Mutations in a minibinder against a BrnT family toxin

The target is a bacterial BrnT family toxin.

Target sequence: MKFEWDDLKARRNAAKHGVSFKIATYAFDDPHGIVIDDNEHSLYEIRQLLVADSIQGILTVSFTTRSQGQIIRIINARQATHNERRVYNENKGG

Starting binder: SAIIRYAALQHLLPEAKAIFAELKKQTGTSDELFNFVKAEKDKDMKEVLKQLFLLVNGYDDDNQ

The predicted pose of the binder on its target:
């Protein structure tokens, strides 16, 4: 699994949310992660959200897939909300 | 992975949407709704119901 992103957007995301896209890549290895459709998607692309744990805690990562799912393009990353964390914790702990 | 699991469960979405709509009618708060979602015994259906809960309530600030 390969990751890509726009470097300028990564810098803006880190300034706004305090989350680096490099750290966000670790969320994709979490077997307890939850993927949903991103309600903010455009007509020209399909975006998904991953709610998953990382070395910086539980994140919500906006992404799309490229090259038949072989490449993950990271679009945004932020700390999970309270409702996102409680669903994640239930998914992990049962 | 979570991406693969999400794709594998999409066939349950129509049934899960019907269940979720009914659960929403029976509750007055997102806490009550989540408790019903947790009570689902089918592991795959429960995961799809959790996805629907996040879609509706993920950004909701009802716990303040």
């Amino acid at each position: 699994m390969k990751f890509e992103w726009d470097d300028l957007k990564a810098r803006r995301n880190a300034a706004k949310h305090g989350v680096s896209f490099k750290i966000a890549t670790y969320a994709f290895d979490d077997p307890h992660g939850i993927v949903i459709d991103d309600n903010e998607h455009s007509l020209y692309e399909i975006r998904q959200l991953l709610v998953a744990d990382s070395i910086q805690g539980i994140l919500t990562v906006s992404f799309t897939t490229r090259s038949q799912g072989q490449i993950i393009r990271i679009i945004n990353a932020r700390q999970a909300t309270h409702n996102e964390r409680r669903v994640y914790n239930e998914n992990k702990g049962g | 992975s979570a991406i693969i699991r999400y794709a594998a469960l999409q066939h349950l979405l129509p049934e899960a949407k019907a269940i979720f709509a009914e659960l929403k009618k029976q509750t007055g708060t997102s806490d009550e709704l989540f408790n019903f979602v947790k009570a689902e015994k089918d592991k795959d259906m429960k995961e799809v119901l959790k996805q629907l809960f996040l879609l509706v309530n993920g950004y909701d600030d009802d716990n303040q």

All structures and binding changes described here are computational predictions, not experimental observations.

1. Variant I3V+D31P is predicted to lower affinity sharply relative to the starting binder, which remains the current lead. Binder I3, in helix 1, rests against target F28 and F63, while D31, in helix 2, forms a salt bridge with target R86. Valine shortens the hydrophobic side chain and proline removes the charge. The mutant cannot be placed reliably on the target, and either mutation could be responsible.

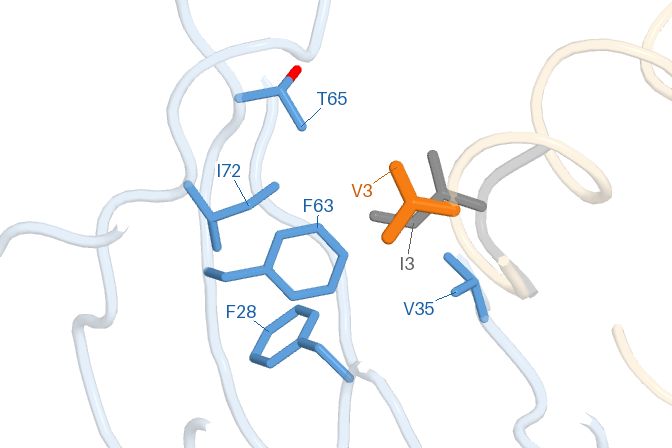
I3V near target F28, V35 and F63, with the old side chain in gray, the new one in orange and target residues in blue. Here and below, any dashes link polar atoms that lie close in one sampled model; some don't hold up in repeat predictions, and the text doesn't count them.

2. Mutant A2T+N63S has greatly diminished predicted binding. In the current lead, A2 in helix 1 sits against target G33, and N63 in the C-terminal loop meets target H82. Threonine adds a polar branch and serine has less reach, but no dependable complex emerges and their effects cannot be separated.

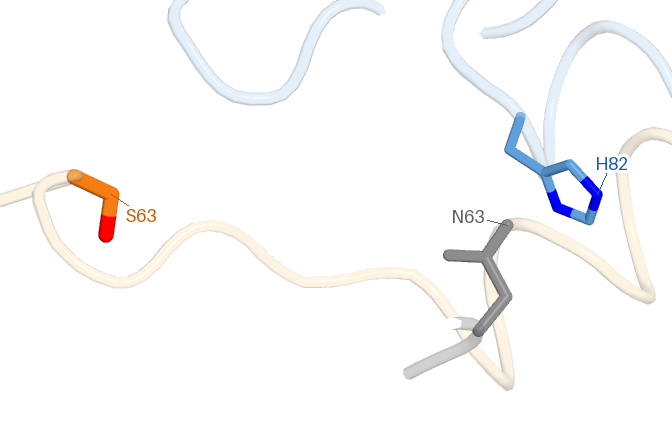
N63S beside target H82, overlaid on the earlier pose.

3. When introduced alone, D31T is predicted to impair binding severely, leaving the binder's position uncertain. Neutral threonine cannot replace the salt bridge to target R86, which suggests that the negative charge matters here.

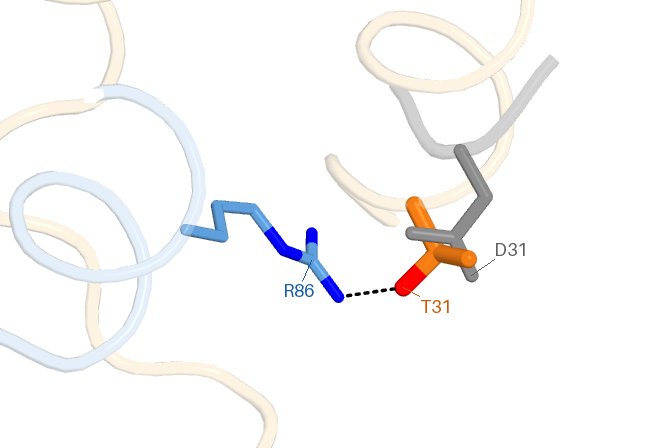
D31T beside target R86.

4. Variant A2W behaves in the model as a badly compromised binder, with no well-defined binding mode. Target G33 has no side chain, so binder A2 lies close to the target backbone. There is probably too little room for an indole ring.

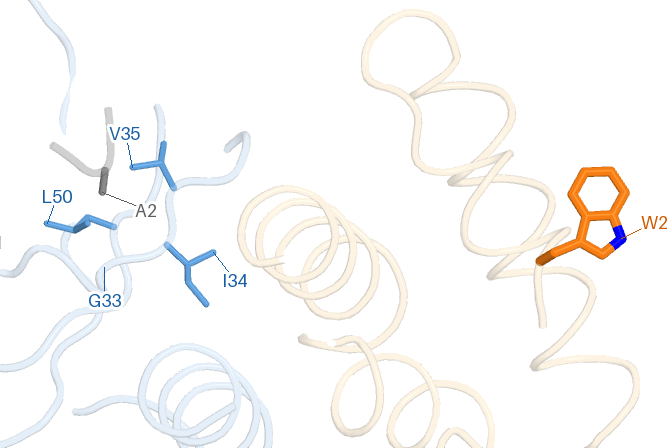
A2W overlaid on the earlier pose, near target G33, I34 and V35.

5. Set against the current lead, L54F+L55Q shows far inferior predicted binding. In binder helix 3, L54 nestles among target I36, E84 and V87, while L55 only grazes target I36, D37 and N39. Phenylalanine may crowd the first site and glutamine makes the second more polar, but there is no trustworthy structure to show which matters.

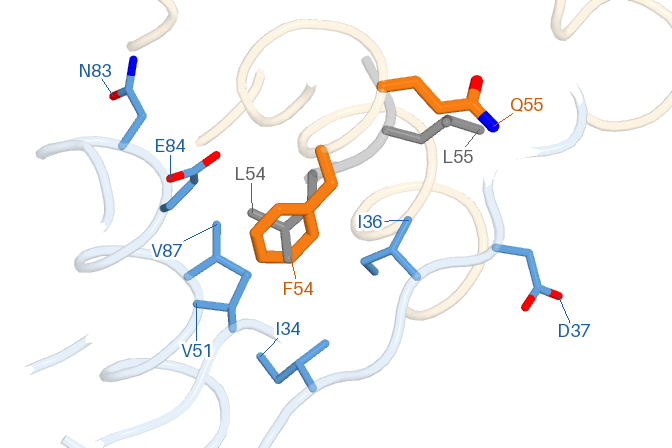
L54F+L55Q with target I36, D37, E84 and V87.

6. Variant I3F+Y6W is computed to be strongly affinity-lowering, and its placement is unresolved. Binder Y6 lies along target V35 and I36 and hydrogen-bonds to target D37, one helical turn from I3. Both replacements are bulkier and tryptophan lacks the tyrosine hydroxyl, so helix 1 may no longer fit against the target's strands.

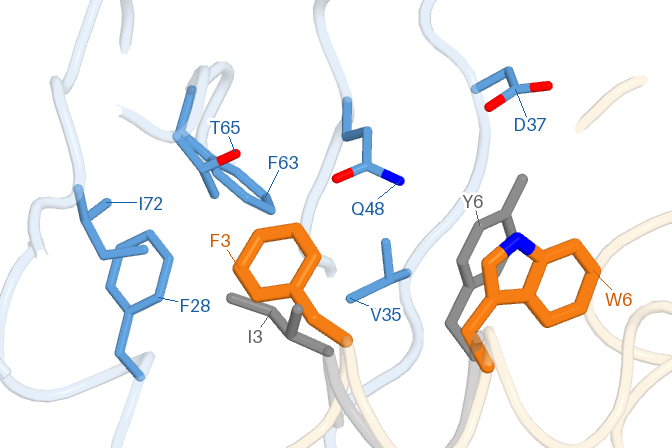
I3F+Y6W overlaid on the earlier pose, near target F28, V35, D37 and F63.

7. For mutant Y6R, modelled binding is greatly diminished and no convincing complex forms. Arginine could in principle pair with target D37, but that apparently does not make up for losing the tyrosine ring over target V35 and I36.

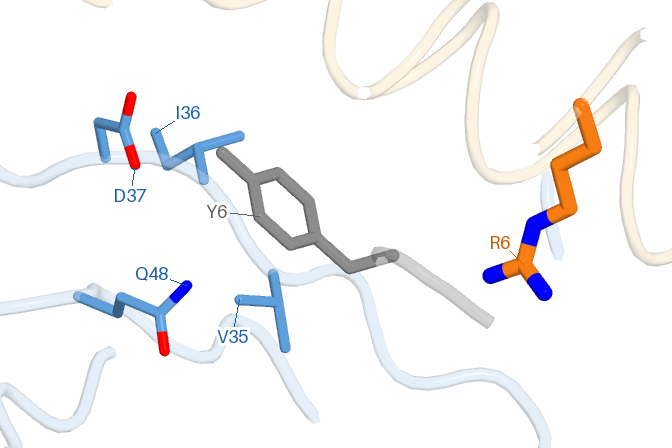
Y6R overlaid on the earlier pose, near target V35, I36 and D37.

8. Introducing I3K+L54I severely impairs predicted binding and leaves the docking uncertain. Lysine puts a charge where binder I3 meets target F28 and F63. Isoleucine keeps position 54 hydrophobic but changes the shape presented to target I36 and V87. Either could disturb a close nonpolar fit.

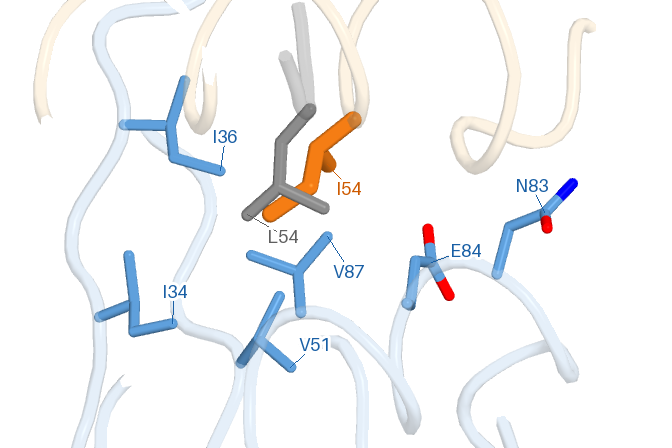
L54I with target I36, E84 and V87.

9. Variant L54V+G58H is expected to be a much poorer binder, and has no reliable modelled interface. Valine has less reach than binder L54. Histidine replaces a loop glycine whose backbone hydrogen-bonds to target T81, and may restrict that backbone's geometry. The loss cannot be assigned to one mutation.

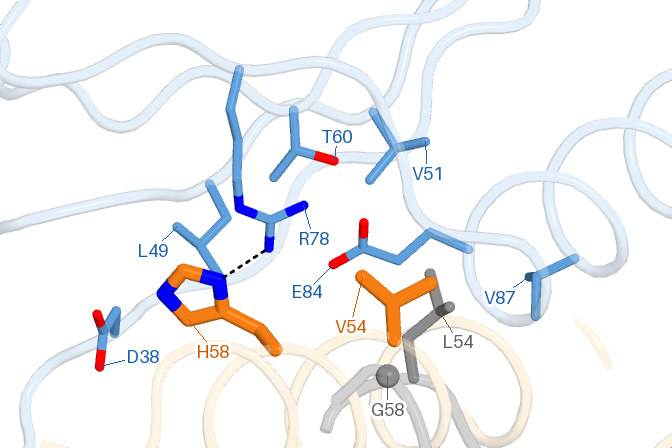
L54V+G58H with target V51, R78, E84 and V87.

10. Compared with the current lead, A2V+N63S is far inferior in predicted binding, with no settled orientation. Like threonine and tryptophan, valine enlarges the side chain facing target G33. Crowding would fit all three results, although N63S may also weaken the contact with target H82.

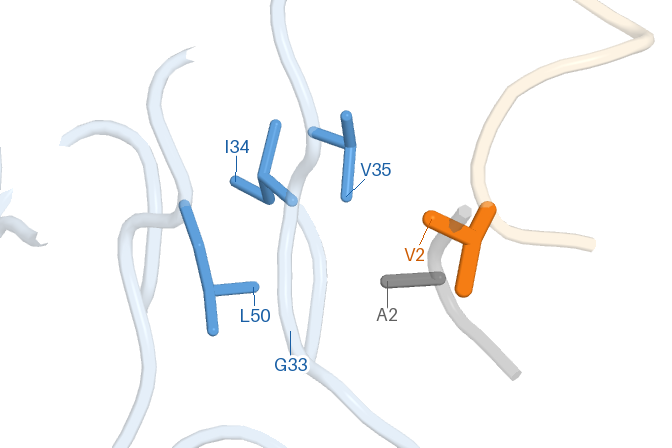
A2V near target G33, I34 and V35.

11. Variant Y6W+N63S is predicted to be strongly affinity-lowering and cannot be docked with confidence. It alters the binder residues that hydrogen-bond to target D37 and touch target H82. Both mutations have appeared in other unfavorable pairs, but neither has been isolated, so their individual costs are unknown.

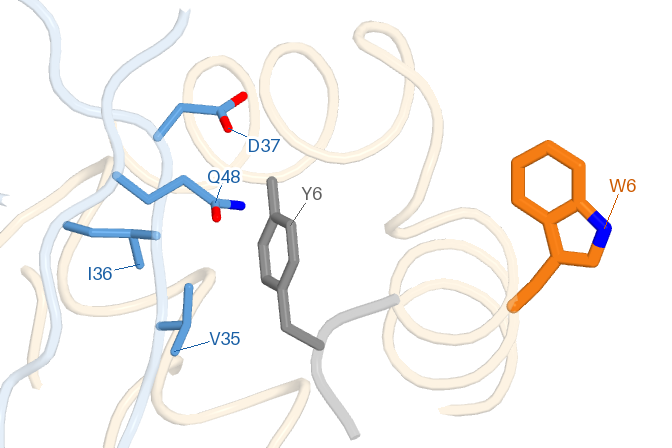
Y6W overlaid on the earlier pose, near target V35, I36 and D37.

12. Mutant K50L shows greatly enhanced predicted binding and becomes the current lead. The lysine in binder helix 3 lies against target V87 and E90. Leucine keeps both contacts and adds target N91, while binder K46 and E47 gain packing against target E90 and N91, respectively. A compact nonpolar side chain probably covers V87 better, without the cost of partly burying a charge.

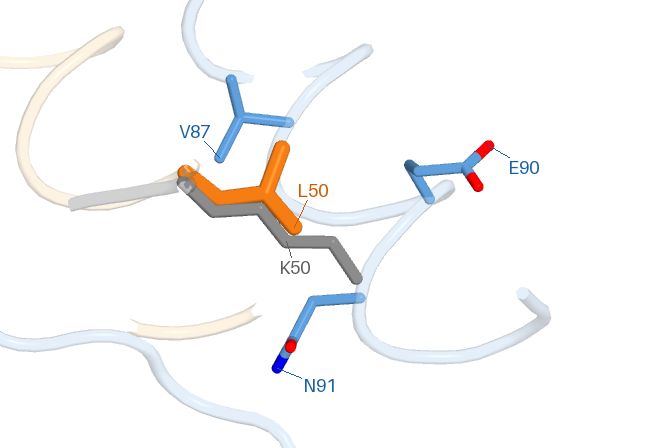
K50L with target V87, E90 and N91.

13. When introduced into the K50L binder, F36K+F53W improves predicted binding, and both mutations are carried forward. W53 in helix 3 touches target N83 and V87, as the phenylalanine does. Binder L54 gains contact with target N83, while Y6 loses packing against target I36 and D37. Position 36 in helix 2 has no lasting target contact with either side chain. The larger ring at 53 is therefore a plausible source of the gain, but F36K could contribute indirectly.

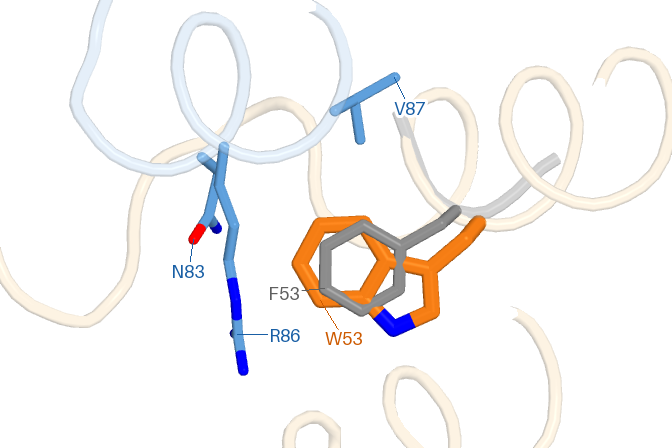
F53W with target N83, R86 and V87.

14. Variant L33T behaves in the model as a much weaker binder than the current lead. Neither residue at this helix 2 position makes sustained contact with the target, yet the binder shifts and its L54 loses contact with target N83. A small, polar, β-branched residue may disturb the helical packing that supports the interface.

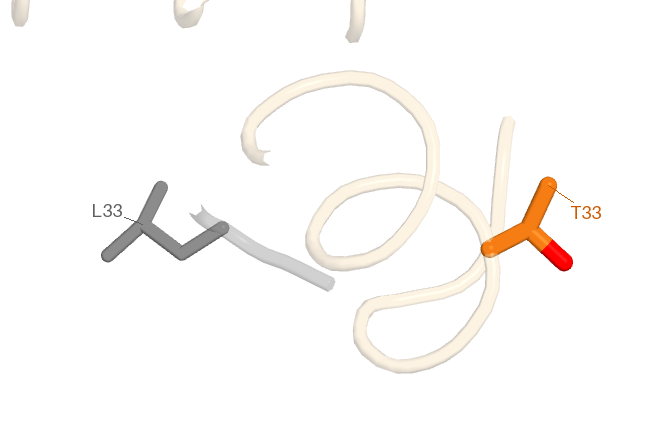
L33T with the old binder overlaid on the new pose and no target residue near enough to draw.

15. Set against the current lead, L50W is far inferior in computed binding, and its position on the target is unresolved. The site formed by target V87, E90 and N91 accommodates lysine and favors leucine, so tryptophan is probably too broad and rigid for it.

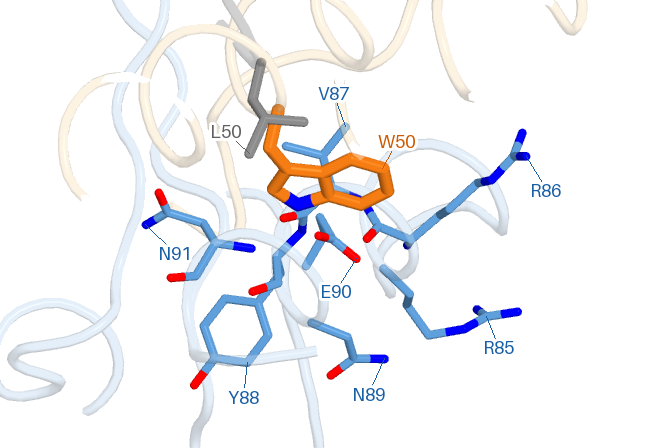
L50W overlaid on the earlier pose, near target V87, E90 and N91.

16. Variant D61E is predicted to be roughly affinity-preserving and is not kept. The binder's loop aspartate only brushes target N83, and glutamate makes a similarly faint contact with target T81. Lengthening an acidic side chain at this edge seems to matter little.

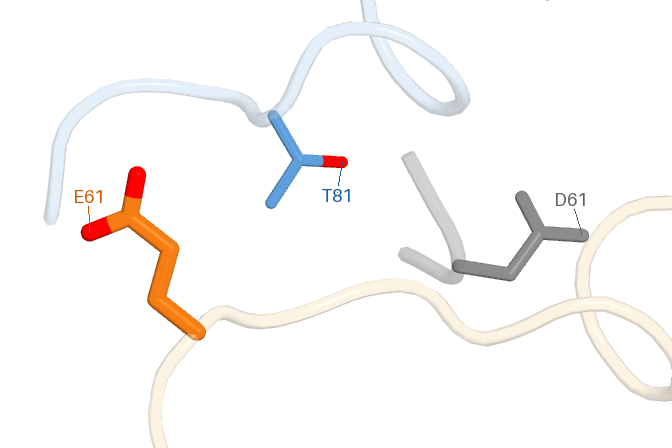
D61E near target T81, with the old binder overlaid on the new pose.

17. Mutant E47F has diminished predicted binding, so the current lead stands. Binder E47 in helix 3 touches target N91. Phenylalanine retains that contact and reaches target I34, and binder Q51 gains a hydrogen bond to the backbone of target V35. These added contacts do not explain the decline.

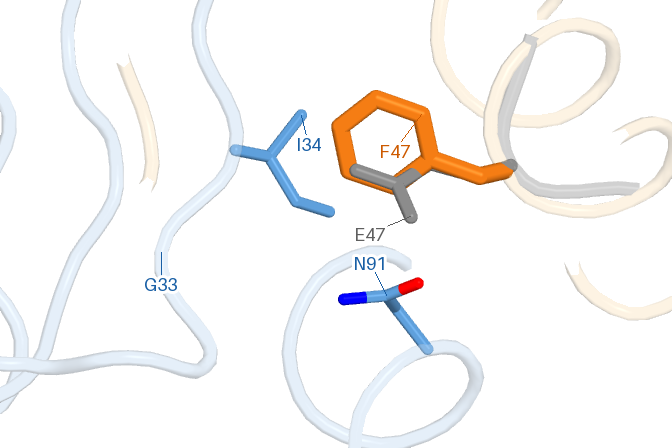
E47F with target G33, I34 and N91.

18. Adding V56E+Y59K improves modelled binding, and this mutant becomes the current lead. Position 56 in binder helix 3 has no persistent target contact before or after, while loop residue 59 trades a glancing contact with target N39 for one with T81. Binder Y6 regains its packing against target I36 and G58 recovers its backbone hydrogen bond to target T81, although L54 loses target N83. The benefit may be indirect, through the way the helix end and loop settle, and cannot be credited to either mutation alone.

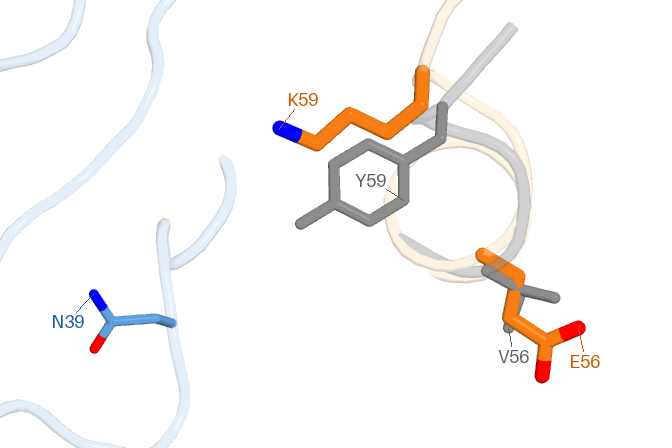
V56E+Y59K with target N39.

19. Variant R5K+D61N behaves in the model as about equivalent to the current lead and is not adopted. Lysine in binder helix 1 keeps the arginine's hydrogen bond to the backbone of target P31, suggesting that either donor serves. Binder residue 61 moves its marginal contact from target N83 to H82, and Y6 loses packing against target I36 without an evident net cost.

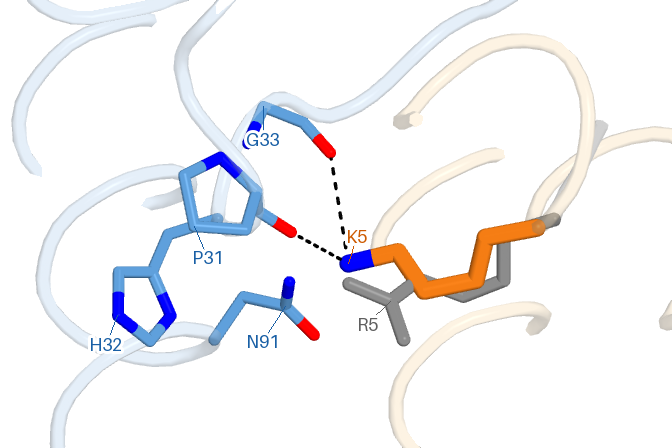
R5K near target P31, H32 and G33.

The best design overall is mutant 18, which carries F36K+K50L+F53W+V56E+Y59K. It is predicted to bind far better than the starting binder, and its interface is modelled with confidence.

Final binder: SAIIRYAALQHLLPEAKAIFAELKKQTGTSDELFNKVKAEKDKDMKEVLLQLWLLENGKDDDNQ

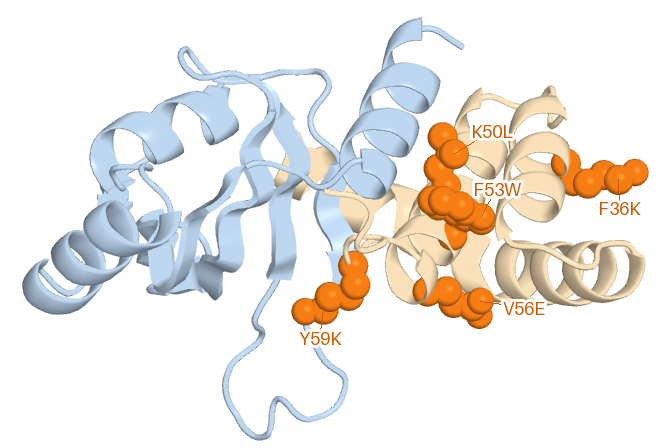
The final complex, with the target in pale blue, the binder in pale orange and side chains that differ from the start as orange spheres.

Against this target, the predictions favor closely fitted hydrophobic side chains bordered by polar contacts. In binder helix 1, that means a small A2 against target G33, an aliphatic I3 against target F28 and F63, arginine or lysine at 5 for the backbone of target P31, and Y6 to cover target V35 and I36 and hydrogen-bond to D37.

Around target V87, the favored binder residues are F34, L50, W53 and L54. Leucine at 50 is the only improvement traced to a single mutation. Binder D31 and K46 flank this patch with salt bridges to target R86 and E90, and the backbones of N57 and G58 hydrogen-bond to target N83 and T81. Charged residues are accommodated at binder positions 36, 56 and 59, and position 61 tolerates conservative changes.

The predictions disfavor tryptophan at binder position 2 or 50, arginine at 6, phenylalanine at 47, and threonine at 31 or at 33, even though 33 lies off the interface. They also favor keeping I3 and L54, with the caveat that every replacement there comes paired with another mutation.